# A nanobody against a phosphate-binding protein from Glaciecola

The target was the substrate-binding protein of a phosphate ABC transporter from Glaciecola sp., or possibly one domain of it.

Target sequence: MPLVLAVHQDNEISSLDKKDVIDIYMGRYSTFPNGQIAKPVDFPTNSIERTTFYQALVGKTERKINAYWSRLLFSGRATPPLEASSKQAVIDLLGESTLIYIHKGDITKEMKIVYQL

The binder was a nanobody (VHH) of 126 residues, numbered here sequentially along the chain rather than by an antibody scheme.

Starting sequence: QVQLQESGGGLVAAGGSLRLSCAASGNNFKIEAMGWYRQAPGKERELVASITSSGSTKYADSVKGRFTISRDNAKNTVYLAMASLKPEDTAVYYCAALVYLLDDDDDDDYDLKIYWGQGTQVTVSS

The site centered on a helical stretch of the target, including R63, A67, S70 and L73, and the following loop, which begins at F74. All structures and outcomes described here were computed, and none was confirmed by experiment.

In the starting model, binder residues A33, Y37, S50, L98 and I114 surrounded the target's F74. Binder E32 formed a salt bridge with target R71, and binder D111 formed one with target R63. Each variant was built from the running best and compared with it.

## S to T at position 50, L to F at position 98

This variant, altered in CDR2 and CDR3, was predicted to have reduced affinity. Binder S50 had rested against target F74, and L98 against target S70, R71 and F74. Both replacements added bulk and may have crowded the F74 ring, but the variant could not be placed reliably enough to tell. The starting design remained the running best.

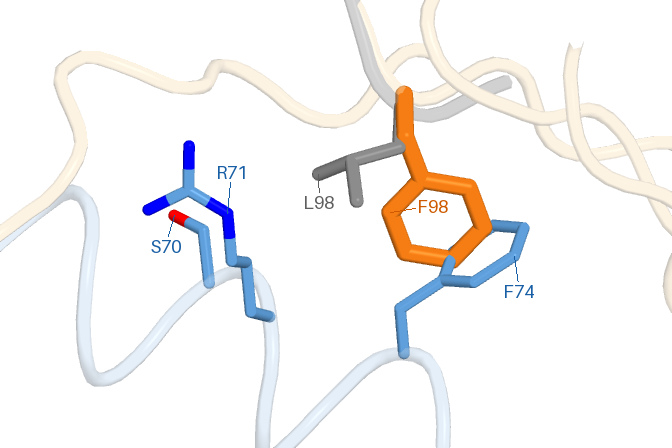
L to F at position 98, overlaid on the earlier pose near target S70, R71 and F74, with the old side chain gray, the new one orange and target residues blue. Here and below, any dashes link polar atoms that lie close in one sampled model; a bond that most other predictions lack is treated as absent in the text.

## G to F at position 35, I to M at position 114

Against the running best, these CDR1 and CDR3 replacements were predicted to leave a poorer binder. Binder G35 had only grazed target F74, while I114 lay against target S70 and F74. A ring in place of glycine needs much more room, and methionine is more flexible than isoleucine. With no dependable pose, neither could be singled out, and both were dropped.

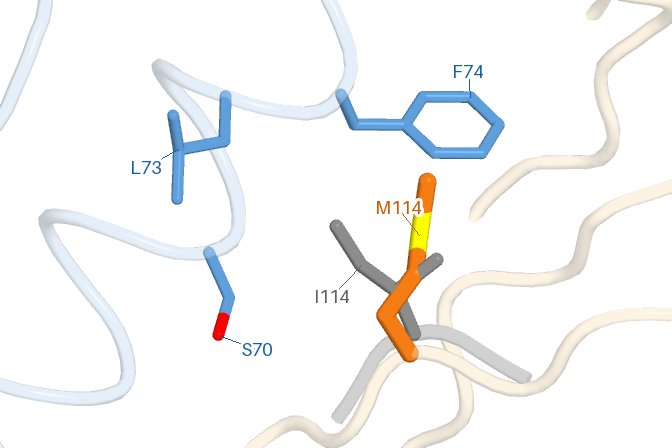
I to M at position 114, overlaid on the earlier pose near target S70, L73 and F74.

## A to S at position 33, S to G at position 50, L to T at position 98

These replacements, one in each CDR, made for a better binder in the prediction. Binder S33 kept alanine's contact with target F74, whereas G50 nearly lost touch with the ring. The shorter T98 left target R71 and F74 and lay against S70 and L73.

The pose shifted. In the binder's framework, Y37 gained contact with target L73 and T79, and E44 reached target K39. The E32 salt bridge was lost, as were the hydrogen bond from Y37 to the F74 backbone and the contact of binder L112 with target A67. Smaller side chains at 50 and 98 may have allowed the new seating, though no single replacement could be credited. This variant became the running best.

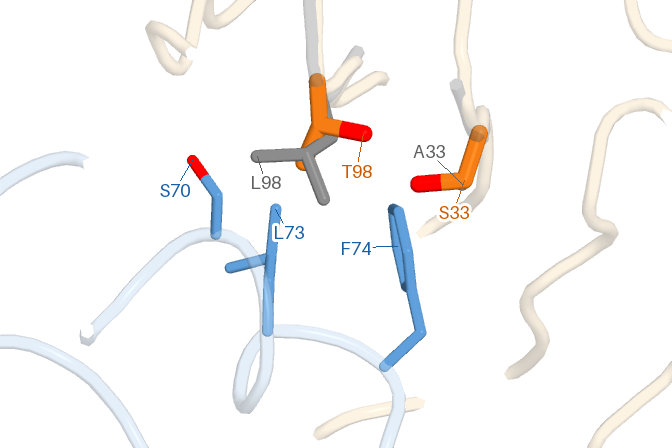
L to T at position 98 and A to S at position 33 near target S70, L73 and F74, with the old binder overlaid on the new pose.

## D to Y at position 107, Y to F at position 110

This CDR3 variant was predicted to lower affinity sharply. Binder D107 had made no lasting contact with the target, and Y110 only brushed target R63. The variant lost a negative charge and the hydroxyl at 110, and it had no reliable pose. Such sparse contacts did not explain the size of the loss, and the pair was discarded.

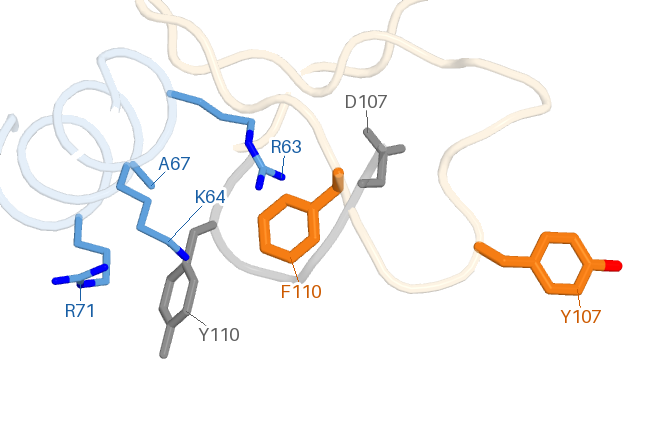
Y to F at position 110 and D to Y at position 107, overlaid on the earlier pose near target R63, K64, A67 and R71.

## A to Y at position 96, D to L at position 107, Y to V at position 110

Compared with the running best, this CDR3 trio was expected to leave a far poorer binder. Binder A96 had sat against target F74, where a tyrosine might not have fitted. The other replacements made two peripheral positions more hydrophobic. No trustworthy pose emerged to separate their effects, and none was kept.

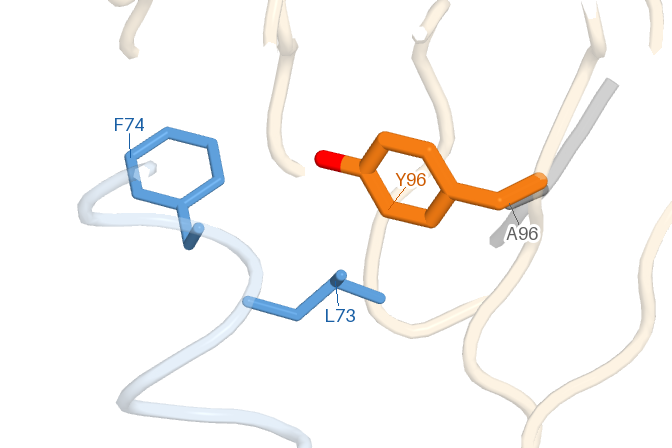
A to Y at position 96 near target L73 and F74.

## T to S at position 52, D to E at position 111

These conservative replacements in CDR2 and CDR3 made for better predicted binding. Binder position 52 had no steady target contact with either residue. E111 lay against target R63, as D111 had. Glutamate's extra methylene may have given it a more comfortable reach along the arginine, but the contacts showed no clear cause. Both were carried forward.

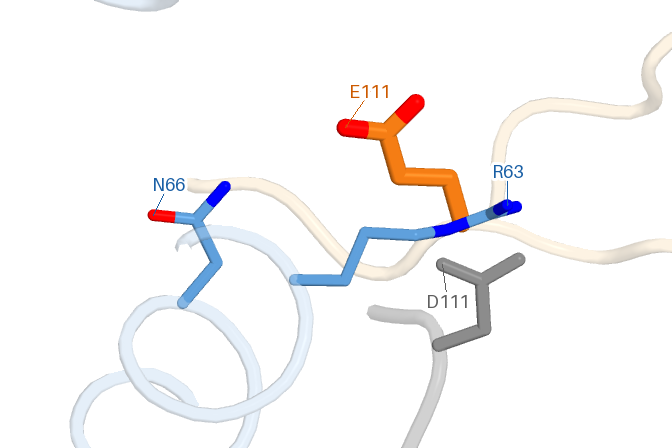
D to E at position 111 near target R63 and N66.

## E to D at position 32, L to F at position 102

This variant, changed in CDR1 and CDR3, had enhanced predicted affinity. Neither binder position touched the target consistently, before or after. An effect on loop shape was possible, but the contacts left the gain unexplained. The variant became the running best.

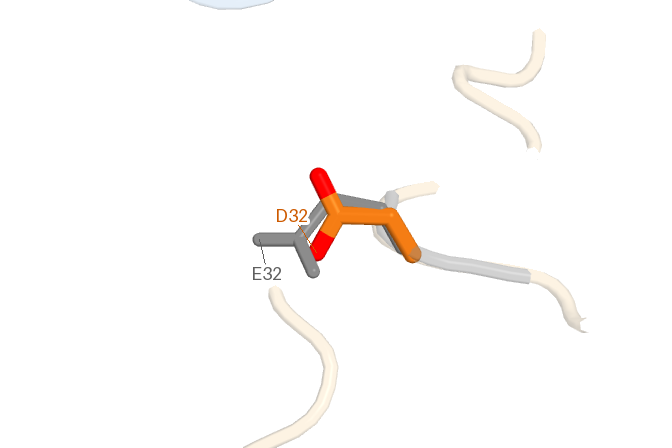
E to D at position 32, with no target residue close enough to be drawn.

## G to S at position 50, L to M at position 112

Against the running best, these CDR2 and CDR3 replacements were predicted to leave a poorer binder. Restoring serine at binder position 50 restored contact with target F74, and M112 lay against target S70 as leucine had. The added contact brought no net benefit, perhaps because the ring fitted better beside glycine, or because methionine cost more to hold still. Neither was retained.

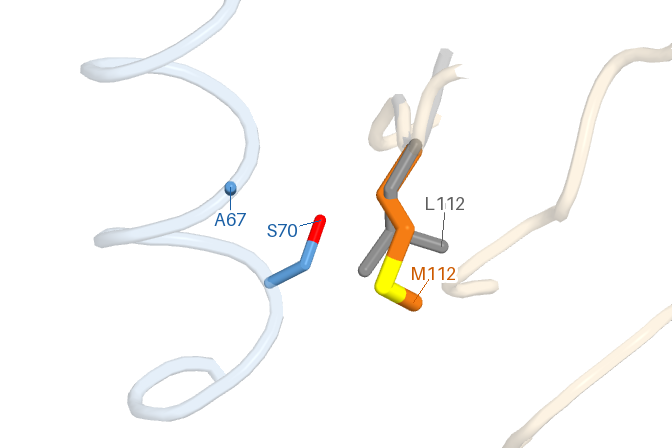
L to M at position 112 near target A67 and S70.

## D to H at position 109, Y to H at position 110, L to F at position 112

These CDR3 replacements made for a worse binder in the model. In the running best, binder D109 formed a salt bridge with target R63, and the Y110 backbone hydrogen-bonded to the same arginine. H109 offered only a hydrogen bond, and H110 made scant contact, while F112 stayed against target S70. Weaker pairing with the positive R63 was a plausible cause, and the variant was set aside.

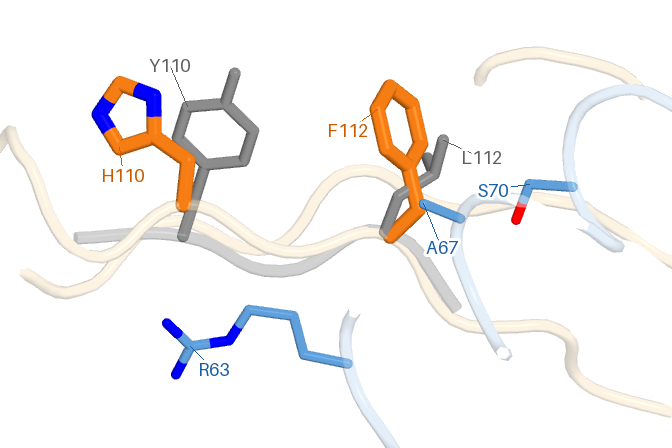
L to F at position 112 and Y to H at position 110 near target R63, A67 and S70.

## S to A at position 33, T to L at position 98

This return to the starting residues in CDR1 and CDR3 was predicted to reduce affinity greatly. Binder S33 had touched target F74, and T98 had lain against target S70 and L73. Without them, no reliable pose was found, although G50 was still present. Glycine alone therefore seemed insufficient for the earlier gain, and S33 and T98 stayed.

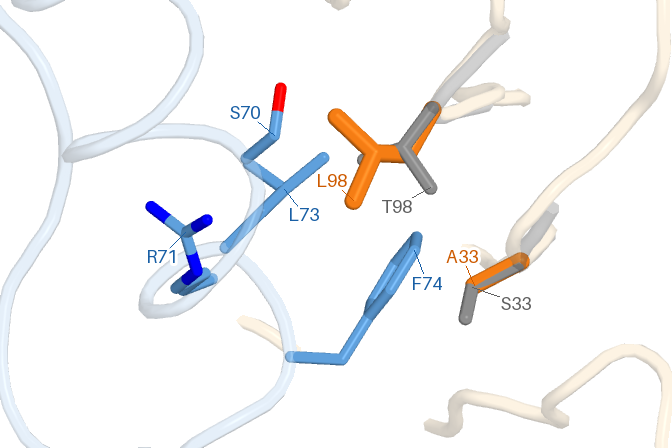
T to L at position 98 and S to A at position 33, overlaid on the earlier pose near target S70, R71, L73 and F74.

## D to E at position 109, L to Y at position 112

Relative to the running best, this CDR3 pair was expected to leave a poorer binder. Binder E109 preserved the salt bridge with target R63, and Y112 reached target A67 as well as S70. The contacts thus gave no evident reason for the decline, though either larger side chain might have strained the loop. Both were dropped.

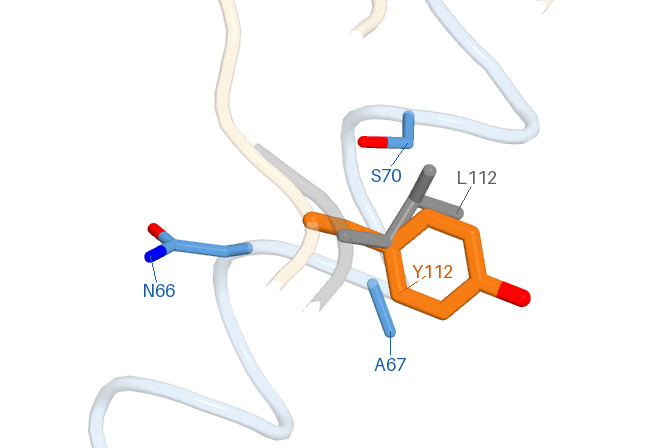
L to Y at position 112 near target N66, A67 and S70.

## S to V at position 33, T to I at position 98

These CDR1 and CDR3 replacements made for far worse predicted binding, and the variant lacked a dependable pose. Both exchanged a small hydroxyl-bearing residue for a larger hydrophobic one, beside target F74 in the first case and S70 and L73 in the second. Isoleucine shares threonine's branching, so branching at 98 was apparently not enough to sustain the fit. The running best was unchanged.

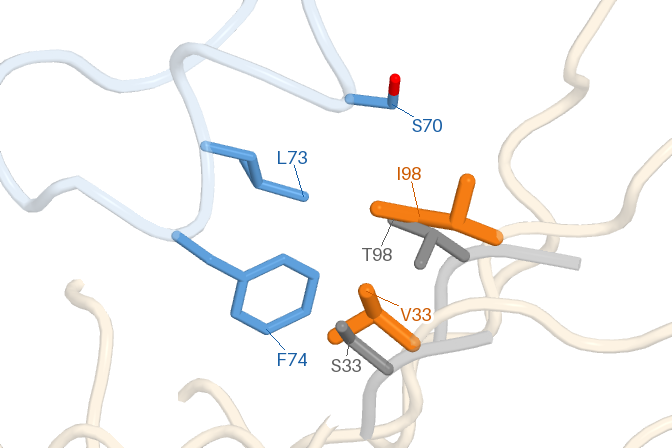
T to I at position 98 and S to V at position 33 near target S70, L73 and F74.

## M to D at position 34, T to P at position 98

This variant, also altered in CDR1 and CDR3, showed a large drop in computed affinity. Binder M34 had hardly touched target F74, but this position usually points into a nanobody's core, where a charge is costly. Proline removed the hydroxyl and backbone NH from the residue facing target S70 and L73. Either could have disturbed the fold, but no credible pose was available to check, and neither was kept.

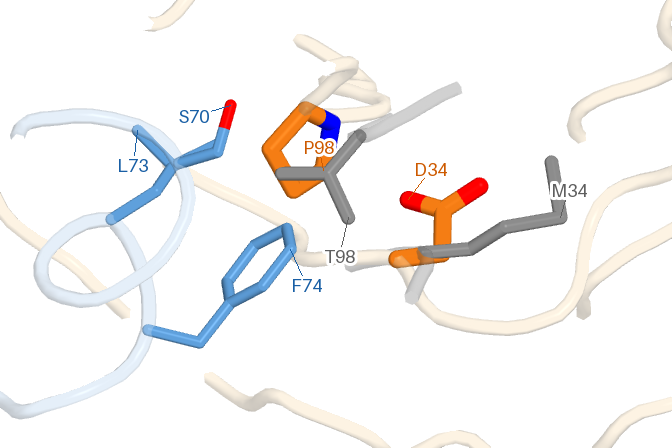
T to P at position 98 and M to D at position 34, overlaid on the earlier pose near target S70, L73 and F74.

## T to L at position 98, Y to P at position 110

Against the running best, these CDR3 replacements were predicted to leave a much poorer binder. Binder L98 touched target S70 but lost L73, and I114 lost S70. P110 kept the backbone hydrogen bond to target R63, presumably through its carbonyl. In the framework, binder R45 gained a backbone hydrogen bond to target T79 and contact with L82, and W116 met target P80. These gains apparently could not offset the looser fit on the helix or the loss of tyrosine, and the variant was discarded.

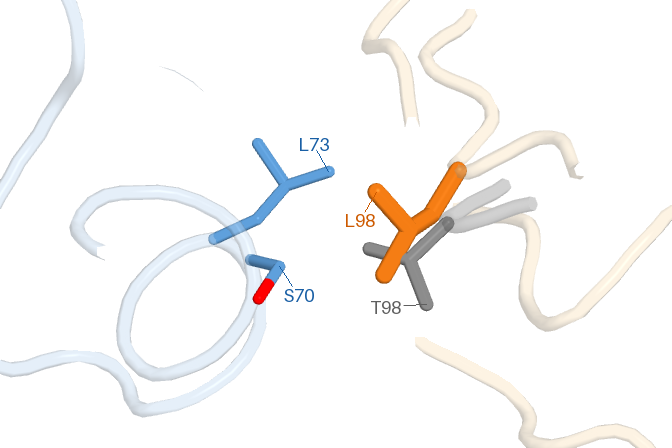
T to L at position 98 near target S70 and L73.

## L to M at position 112, I to T at position 114

This CDR3 pair made for a far worse binder in the prediction. Binder M112 spread across target A67, S70 and R71. I114 had covered target W69, S70 and L73, whereas T114 kept L73 and hydrogen-bonded to S70 but lost W69. Binder Y37 also lost target T79. Polar bonds, which compete with water, were probably a poor exchange for hydrophobic packing, and neither replacement was retained.

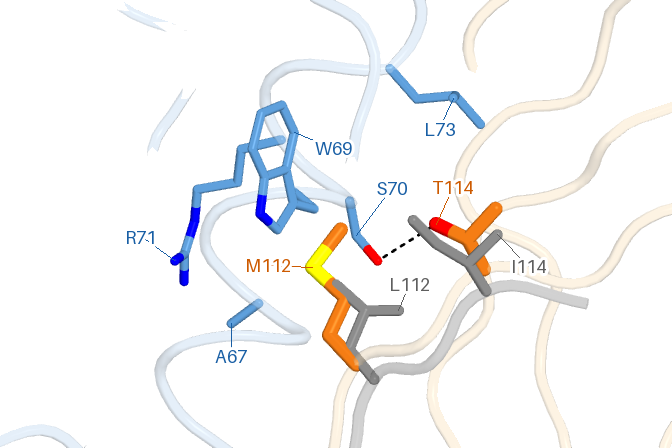
L to M at position 112 and I to T at position 114 near target A67, W69, S70, R71 and L73.

## G to S at position 50, Y to R at position 110

This CDR2 and CDR3 variant was predicted to reduce affinity severely. Binder S50 again met target F74, and binder K58 gained a hydrogen bond to that residue's backbone. R110, however, lost the backbone bond to target R63 and held no steady contact. Repulsion between the arginines may have contributed, although the serine could not be cleared. The running best stood.

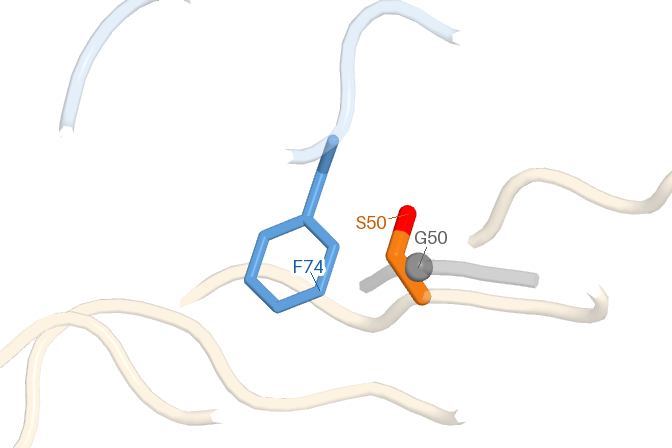
G to S at position 50 near target F74.

## The overall best design

The best design was the one completed by the replacements at 32 and 102. It carried D32, S33, G50, S52, T98, F102 and E111. Its predicted binding was far better than that of the starting design, and its interface was modelled with moderate confidence.

Final sequence: QVQLQESGGGLVAAGGSLRLSCAASGNNFKIDSMGWYRQAPGKERELVAGISSSGSTKYADSVKGRFTISRDNAKNTVYLAMASLKPEDTAVYYCAATVYLFDDDDDDDYELKIYWGQGTQVTVSS

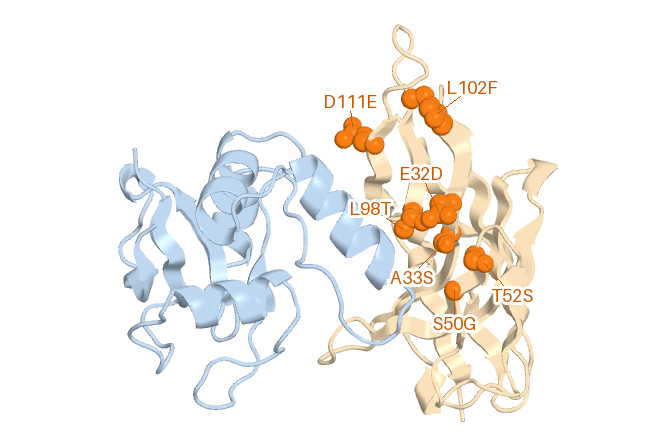
The whole final complex, with the target pale blue, the binder pale orange and side chains that differ from the start as orange spheres.

## What the target wants from a binder

The predictions favored a close fit around the target's L73 and F74. Binder Y37 contacted both and hydrogen-bonded to the L73 backbone, while S33, L47 and A96 met F74 and W116 met L73. The preferred combination nearby was small: serine at 33, glycine at 50 and threonine at 98. Along the helix, the predictions favored aliphatic side chains, with binder I114 against target W69, S70 and L73, and L112 against S70. At target R63 they favored acidic residues, D109 and E111, on either side of Y110.

The predictions disfavored added bulk around L73 and F74, a polar residue at 114, methionine or an aromatic ring at 112, and loss of the charge at 109 or the tyrosine at 110. Because every variant combined replacements, these preferences remained inferences about individual positions. Extra contacts alone were a poor guide, since several variants gained them and were still predicted to bind less well.